# Redesigning a minibinder for transcription elongation factor GreAB

The target was transcription elongation factor GreAB from Oceanospirillales.

Target sequence: MNKKQLTDQIVSQLQADLEVNIEAANEAREAAVHDESVPETQYDTLGLEASYLAQGQSKRVEELEMNLADYRNMIMREFDQSTALGLSALVTLENEQGEEKHLFIGPAGGGIHIDFESYTVIVITPEAPIGAALIGRHCGDSVALPQGEFEITAVS

Starting binder: MSEKEFKKKIKEILRKQKEKAKERLKFEYSFDEDDFDDAWEEFIELVAKAKKVRILLKKSKKSGNIRKLLENFLYNLSLTVVKELLKEKEKKKQ

In silico complex, binder last:
């Protein structure tokens, strides 16, 4: 699987997450129109405007829209043994036991898991602790992570 | 339905999603697991009071599609709200 397929799947997940918010709002609004037991205003979501949760929902939608824009604007780079890790790197880490981690350094979507045929790629961001530990490193470098010591064994 | 009953049903819907959210947030933020448990409970209390959530929860009893929609919506919302709650807990420690 090439990195374009990987980012397409990440974008698809972000788009699905955004659509969930739209669909949930539509279902709640439709149900409220048909339920006369609770007073309803045209701006029912506005009745939640001061609540911490309503602000959180708005923030989630804004984050998703920004994340999608970040992927649209991201420049896909090629990495090899001489290239310092940065945005768009697909990285393989390996510990002393031979356990592998496959990470994509993306502009957003930290923690998204993308399944390949033989392994799973996890998205990380440069701002996250693990991303910050990897930025500027090279293939062959060791990094200390909360899960233990890892070596960067492949980049692309 | 009482707030306590809504909380119980929301916790049932998100039974597997709590650990999924925790694992995902570890890739964005460093946090104490006790702080995560506290933030998660605060999130549950917030959503149990939300009119939209109560409406969808009532509909979910008659529709598996609505149940799945509610689950996905709350999971997605938790990724932002729990993260913000965790950030607030860190600021109070400083």
């Amino acid at each position: 699987m090439n990195k374009k397929q990987l980012t397409d799947q990440i974008v698809s997940q972000l788009q699905a997450d955004l659509e969930v918010n739209i669909e949930a709002a539509n279902e709640a609004r439709e149900a409220a129109v048909h339920d006369e037991s609770v007073p309803e205003t045209q701006y029912d979501t506005l009745g939640l405007e001061a609540s911490y949760l309503a602000q959180g929902q708005s923030k989630r939608v804004e984050e998703l829209e920004m994340n999608l824009a970040d992927y649209r604007n991201m420049i896909m780079r090629e990495f090899d043994q001489s290239t310092a890790l940065g945005l768009s790197a697909l990285v393989t880490l390996e510990n002393e036991q031979g356990e592998e981690k496959h990470l994509f350094i993306g502009p957003a979507g930290g923690g998204i898991h993308i399944d390949f045929e033989s392994y799973t790629v996890i998205v990380i961001t440069p701002e996250a602790p693990i991303g910050a530990a990897l930025i500027g490193r090279h293939c062959g470098d060791s990094v200390a992570l909360p899960q233990g010591e890892f070596e960067i064994t492949a980049v692309s | 339905m009482s707030e306590k009953e809504f909380k119980k049903k929301i916790k049932e819907i998100l039974r597997k999603q709590k650990e999924k959210a925790k694992e995902r947030l570890k890739f964005e933020y460093s946090f104490d697991e006790d702080d995560f448990d506290d933030a998660w409970e605060e999130f549950i209390e917030l959503v149990a009071k939300a009119k939209k959530v109560r409406i969808l929860l009532k509909k979910s009893k008659k529709s598996g599609n609505i149940r799945k929609l509610l689950e996905n919506f709350l999971y997605n919302l938790s990724l932002t709200v729990v993260k913000e709650l965790l950030k607030e807990k860190e600021k109070k420690k400083q």

All structures and binding outcomes here are computational predictions, and none has been measured.

## L69R/F73Y

With L69R/F73Y, both in the binder's fourth helix, the design scored far below the start. Leucine had rested against the target's V20, E23, A24 and E27. Arginine formed salt bridges with the two glutamates but left V20 and A24, while tyrosine kept the old ring's contacts and added a hydrogen bond to target Q57. The new polar interactions may not have made up for the lost nonpolar cover.

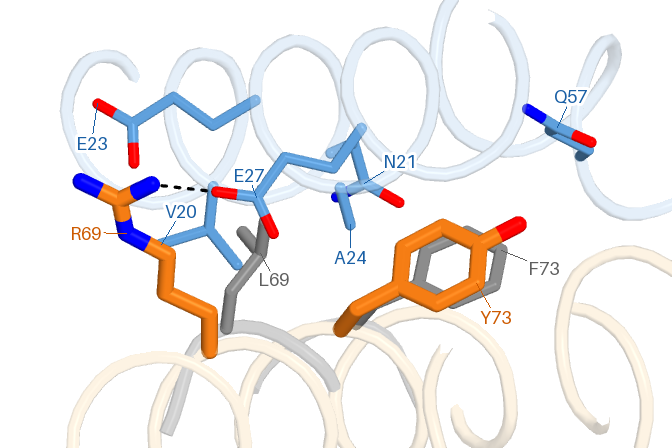
F73Y and L69R near target V20, A24, E27 and Q57, with old side chains in gray, new ones in orange and target residues in blue. Throughout, dashed lines are the polar contacts of just the one model drawn; the text follows the consensus of the predictions, so the two can differ.

## Y29F/F43Y/F73V/E88D

Y29F/F43Y/F73V/E88D ranked lower than the start. Binder F73 had spanned the target's N21, A24 and Q57, whereas the smaller valine reached only V20 and A24. D88 kept a hydrogen bond to target Y52 but no longer lay against it, and binder positions 29 and 43 only grazed the target. Shortening the two fourth-helix side chains was the likelier cost.

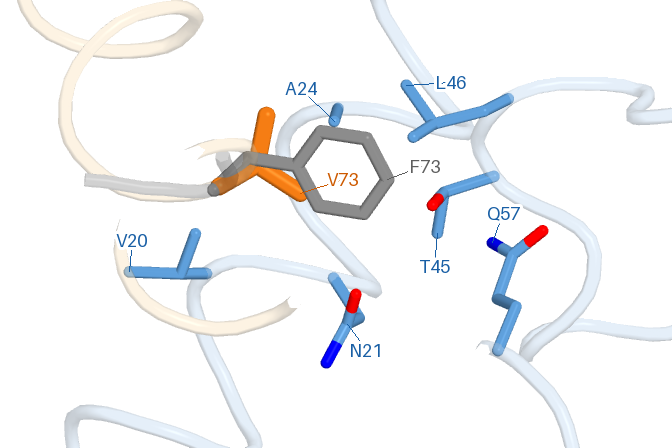
F73V beside target V20, N21, A24 and Q57.

## R24E/Y29L/L46F/L77V

The modelled interface deteriorated sharply with R24E/Y29L/L46F/L77V. In the binder's first helix, R24 had donated a hydrogen bond to the backbone of target G110 and leaned on G111 and I112. Glutamate, normally an acceptor, lost nearly all of this. V77 also traded target L53 for G56, while F46 stayed on target Y52 and L29 remained peripheral. The lost backbone bond may have mattered, but it was not tested alone.

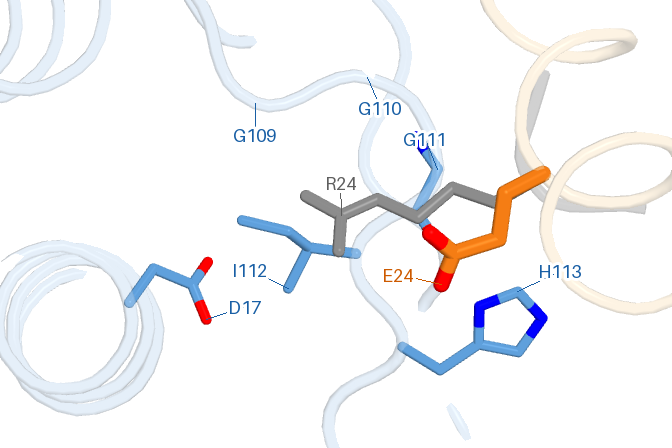
R24E next to target G110, G111 and I112.

## E28N/V47A

E28N/V47A was a better predicted binder than the start. Binder E28, in the first helix, had simply rested against the target's G110 loop. Asparagine kept that contact and added a hydrogen bond to the backbone, which suits a glycine with its exposed main chain. In the second helix, A47 drew back from target L53, and binder F43 made contact there instead. Either replacement could have helped, and both were carried forward in the best design so far.

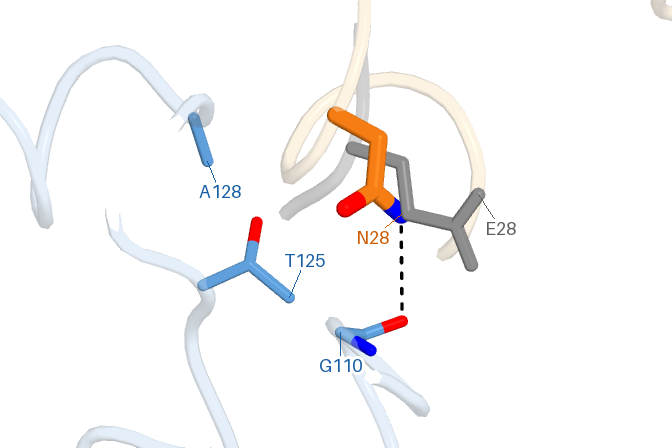
E28N with target G110, T125 and A128.

## S30E/N76Q

S30E/N76Q scored level with the best design so far and was not kept. On a binder loop, E30 reached target P129, where serine had made no lasting contact. In the fourth helix, the longer Q76 preserved asparagine's hydrogen bonds to target R60 and added one to D17. Binder L46 lost its contact with target Y52, which may have offset the gains.

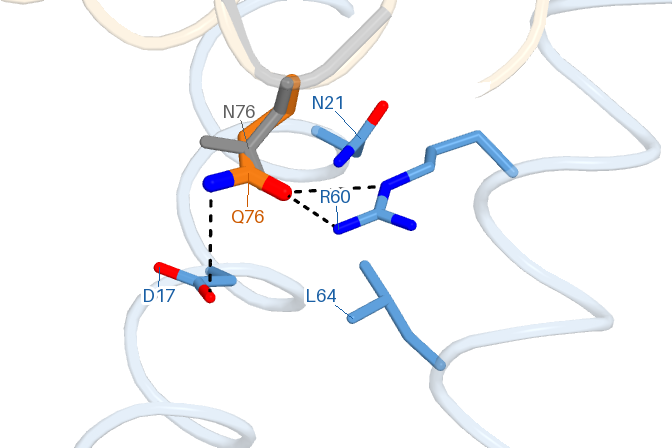
N76Q near target D17 and R60.

## K49E/T80V/K83R/E84Y

K49E/T80V/K83R/E84Y ranked far lower than the best design so far. In the binder's fourth helix, T80 had hydrogen-bonded to target E63, which valine cannot do without a hydroxyl. Y84 gave up glutamate's salt bridge with target K59 and settled against Y52. R83 preserved the bridge to E63, and binder position 49 lost only a faint contact. This charged stretch of the target appeared to need its polar partners.

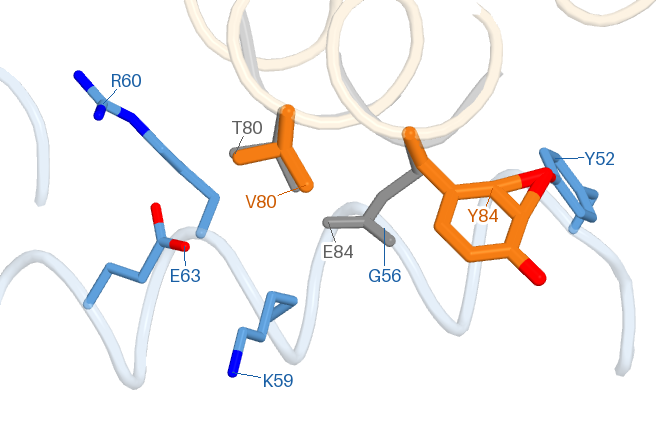
T80V and E84Y with target Y52, K59, R60 and E63.

## L46E/A47E

L46E/A47E, in the binder's second helix, was a much poorer predicted binder. Binder L46 had lain against target Y52 and L53, while A47 only brushed L53. The glutamates took one of these residues each, but the binder shifted on the target, and its F43 lost contact with L53. Two adjacent negative charges may have been too much for a nonpolar patch near the target's own E49.

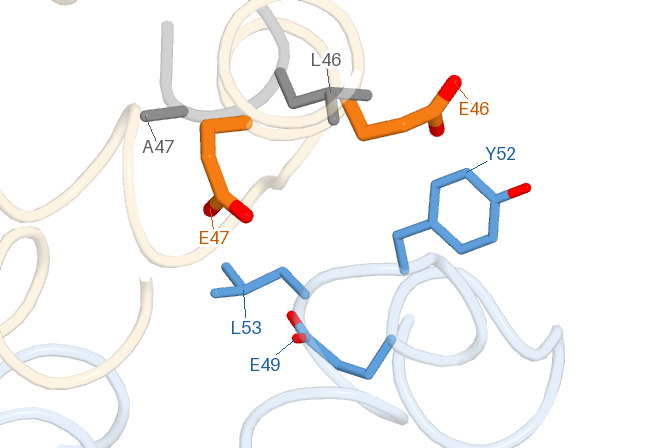
L46E and A47E facing target E49, Y52 and L53.

## K52Y/I66T

K52Y/I66T left the ranking essentially unchanged and was not adopted. In the binder's third helix, K52 had touched target A25 and A28 and hydrogen-bonded to Q57. Tyrosine lay against the target's L46 and L48 instead. In the fourth helix, T66 replaced isoleucine's contact with target E27 by a hydrogen bond. Each position seemed to exchange one useful interaction for another.

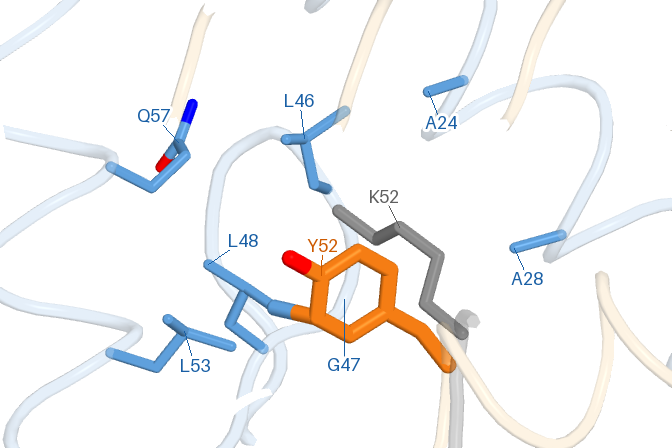
K52Y among target A28, L46, L48 and Q57.

## K7Q/F27W/K61V/N76Q

The modelled interface improved with K7Q/F27W/K61V/N76Q. In the binder's first helix, F27 had sat against the target's G111, H113, I122 and I130. The larger tryptophan kept these contacts and extended to L103 and I124, covering more of the largely hydrophobic strand surface. Q76 again bonded to target D17 and R60, and binder positions 7 and 61 stayed out of the interface.

Since N76Q had brought no gain alongside S30E, tryptophan was the likeliest contributor, though it was not isolated. All four replacements were carried into the new best design so far.

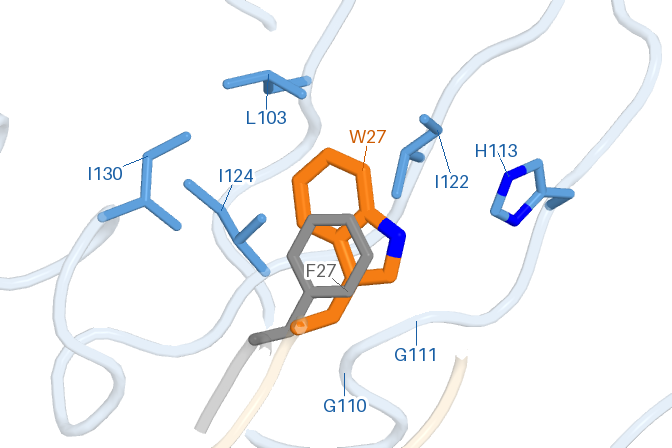
F27W against target L103, H113, I122, I124 and I130.

## I66N/T80K

I66N/T80K scored far below the best design so far, and the binder could not be placed reliably on the target. In its fourth helix, I66 had touched target E27, while T80 had sat against K59 and R60 and bonded to E63. Lysine would bring positive charge close to those two basic residues, but there were no dependable contacts to test that explanation.

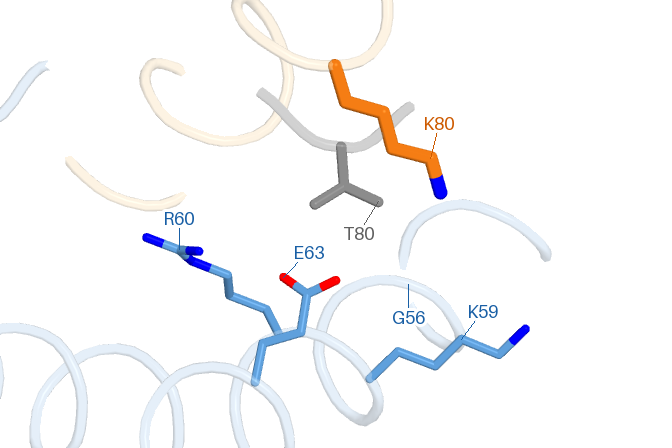
T80K near target K59, R60 and E63.

## F43L/L69Y

F43L/L69Y ranked much lower. Of the target residues that binder L69 had covered, tyrosine retained only E23, losing V20, A24 and E27. In the second helix, L43 gave up just a marginal contact with target L53. The rigid ring at binder position 69 probably followed the target's helical surface less well than leucine had.

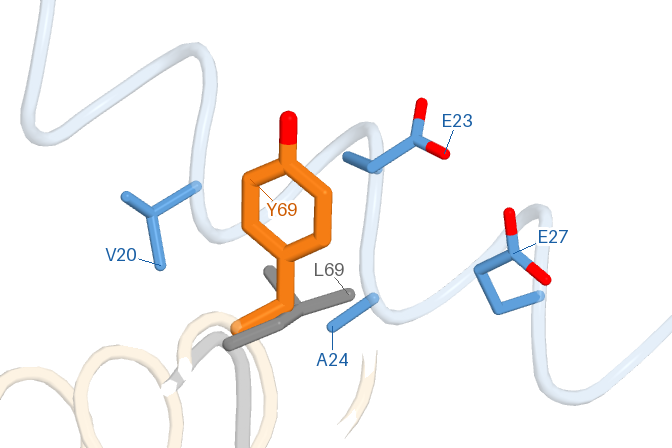
L69Y beside target V20, E23, A24 and E27.

## A50I/K52N

With A50I/K52N, the modelled interface deteriorated greatly. On a binder loop, I50 touched target L53 just as alanine had. N52 kept target A28 but lost A25 and the hydrogen bond to Q57. Asparagine may have been too short, since it found no substitute partners as tyrosine had, although the extra bulk of I50 could also have contributed.

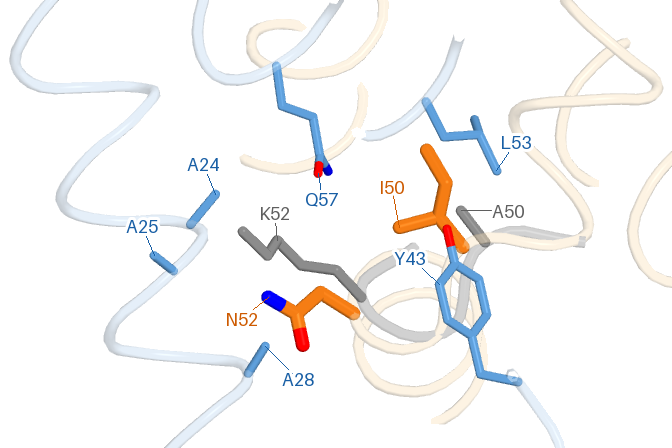
K52N and A50I with target A25, A28, L53 and Q57.

## K51R/I55N/L69Q/E88F

K51R/I55N/L69Q/E88F was a far poorer predicted binder. In the binder's third helix, R51 moved the salt bridge from target E40 to D35, and N55 lost isoleucine's contact with target A28. In the fourth, Q69 only skimmed the target's E23 and E27, while F88 lost the hydrogen bond to Y52 and came away altogether. Putting amides opposite small nonpolar residues plausibly accounted for part of the drop.

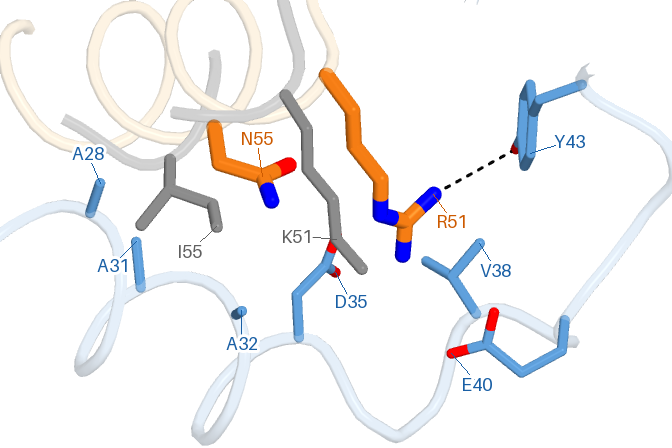
K51R and I55N near target A28, D35 and E40.

## E3L/L46E/L57M/E84D

E3L/L46E/L57M/E84D ranked about even with the best design so far and was set aside. Binder E46 touched target Y52 and L53, where leucine had touched E49 and Y52. D84 kept the salt bridge with target K59 while avoiding glutamate's close approach to E63. Near the binder's N-terminus, L3 newly reached target P39 and T41, and M57 stayed clear. L46E was thus tolerable in this company, suggesting that its earlier result depended on A47E or was offset here.

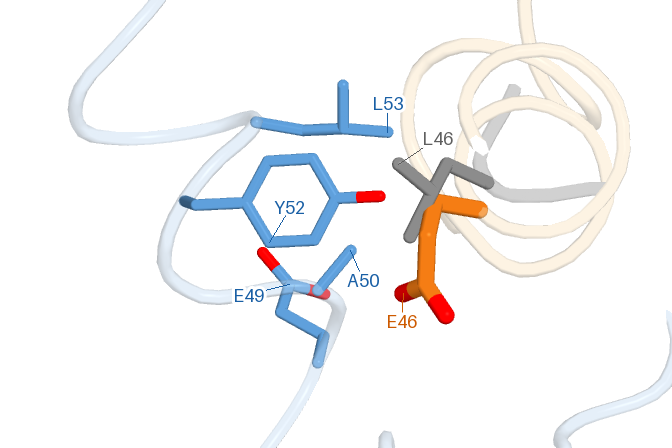
L46E beside target E49, Y52 and L53.

## R24Y/A47V/K49R/R54Q

R24Y/A47V/K49R/R54Q scored below the best design so far. Binder Y24 preserved the hydrogen bond to the target's G110 backbone, and V47, like alanine, only grazed L53. The clearer losses came from R49, which dropped lysine's salt bridge with target E49, and Q54, which left target Y43. These second- and third-helix contacts may have mattered more than the replacement at position 24.

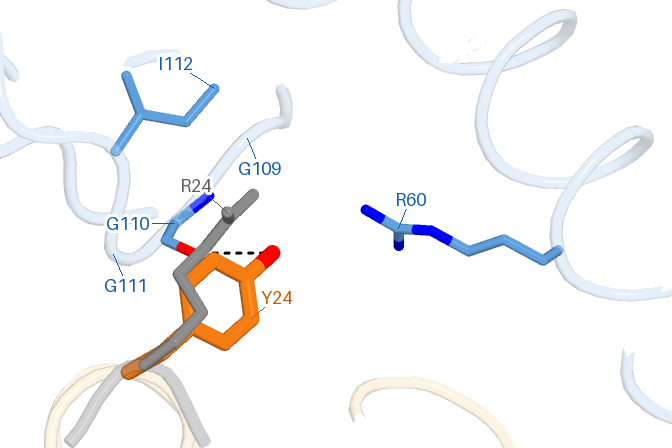
R24Y at target G109, G110 and G111.

## L46V/L69M

L46V/L69M ranked lower than the best design so far. Binder V46 retained target E49 and Y52 and added L53. M69 kept the target's E23, A24 and E27 but lost V20, as had every other replacement of that leucine. Hydrophobicity alone seemed insufficient here, though contacts also disappeared at binder positions 49, 50 and 52.

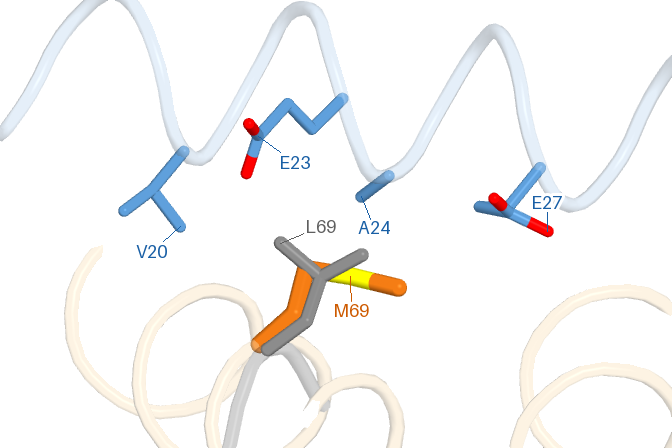
L69M with target V20, E23, A24 and E27.

## F73I/L79K

F73I/L79K scored far below the best design so far and yielded no trustworthy binding arrangement. In the binder's fourth helix, F73 had covered target N21, A24 and Q57, and L79 had rested on R60. Isoleucine offers less surface than the ring, and lysine could repel the arginine, but both explanations remained conjecture.

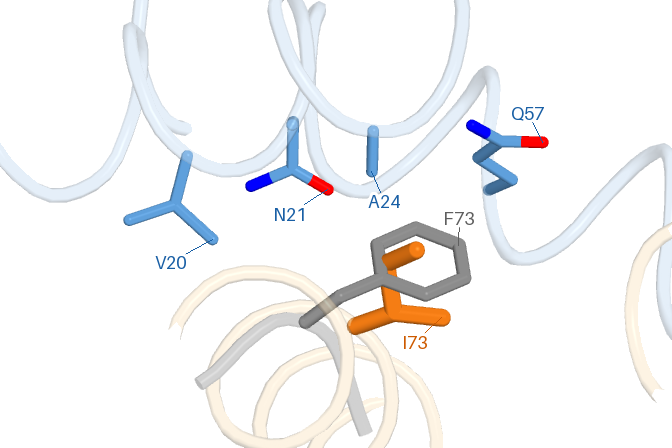
F73I laid onto the earlier design's pose, with target V20, N21, A24 and Q57.

## The final design

The best design overall carried K7Q/F27W/E28N/V47A/K61V/N76Q. It ranked higher than the start, and its interface was predicted with confidence.

Final binder: MSEKEFQKKIKEILRKQKEKAKERLKWNYSFDEDDFDDAWEEFIELAAKAKKVRILLKKSVKSGNIRKLLENFLYQLSLTVVKELLKEKEKKKQ

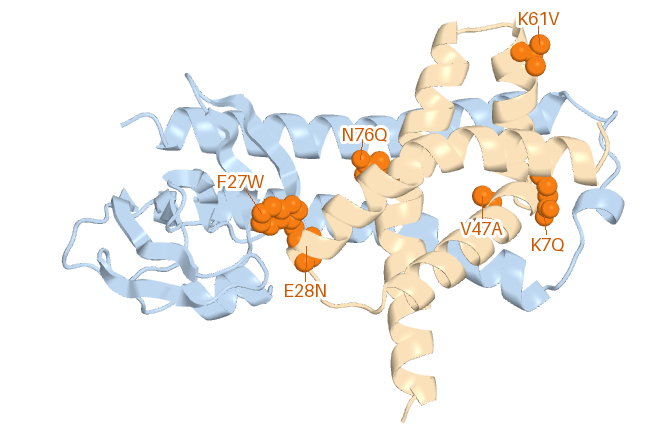
The final complex, with the target in pale blue, the binder in pale orange and side chains that differ from the start as orange spheres.

## What this target wants

Replacements always came in groups, so each preference is an inference. In the binder's first helix, the predictions favored a large aromatic, W27, against the target's hydrophobic strand surface, with hydrogen-bond donors at positions 24 and 28 facing the G110 backbone.

Along the target helix bearing V20, A24 and A28, they favored the binder's nonpolar I55, L69 and F73. Every design that replaced one of these ranked lower, even when it gained polar bonds. At binder position 52, the long lysine or a tyrosine fared better than asparagine.

Around the target's charged residues, the favored binder side chains were complementary: Q76 for D17 and R60, the hydroxyl of T80 and a base at position 83 for E63, and an acid at position 84 for K59. Binder E88 supplied a hydrogen bond to target Y52.

The predictions argued against lysine at binder position 79 or 80 near target R60, glutamate at position 24, and paired glutamates at positions 46 and 47. Overall, they favored adding nonpolar cover and backbone hydrogen bonds while leaving the central helix contacts intact.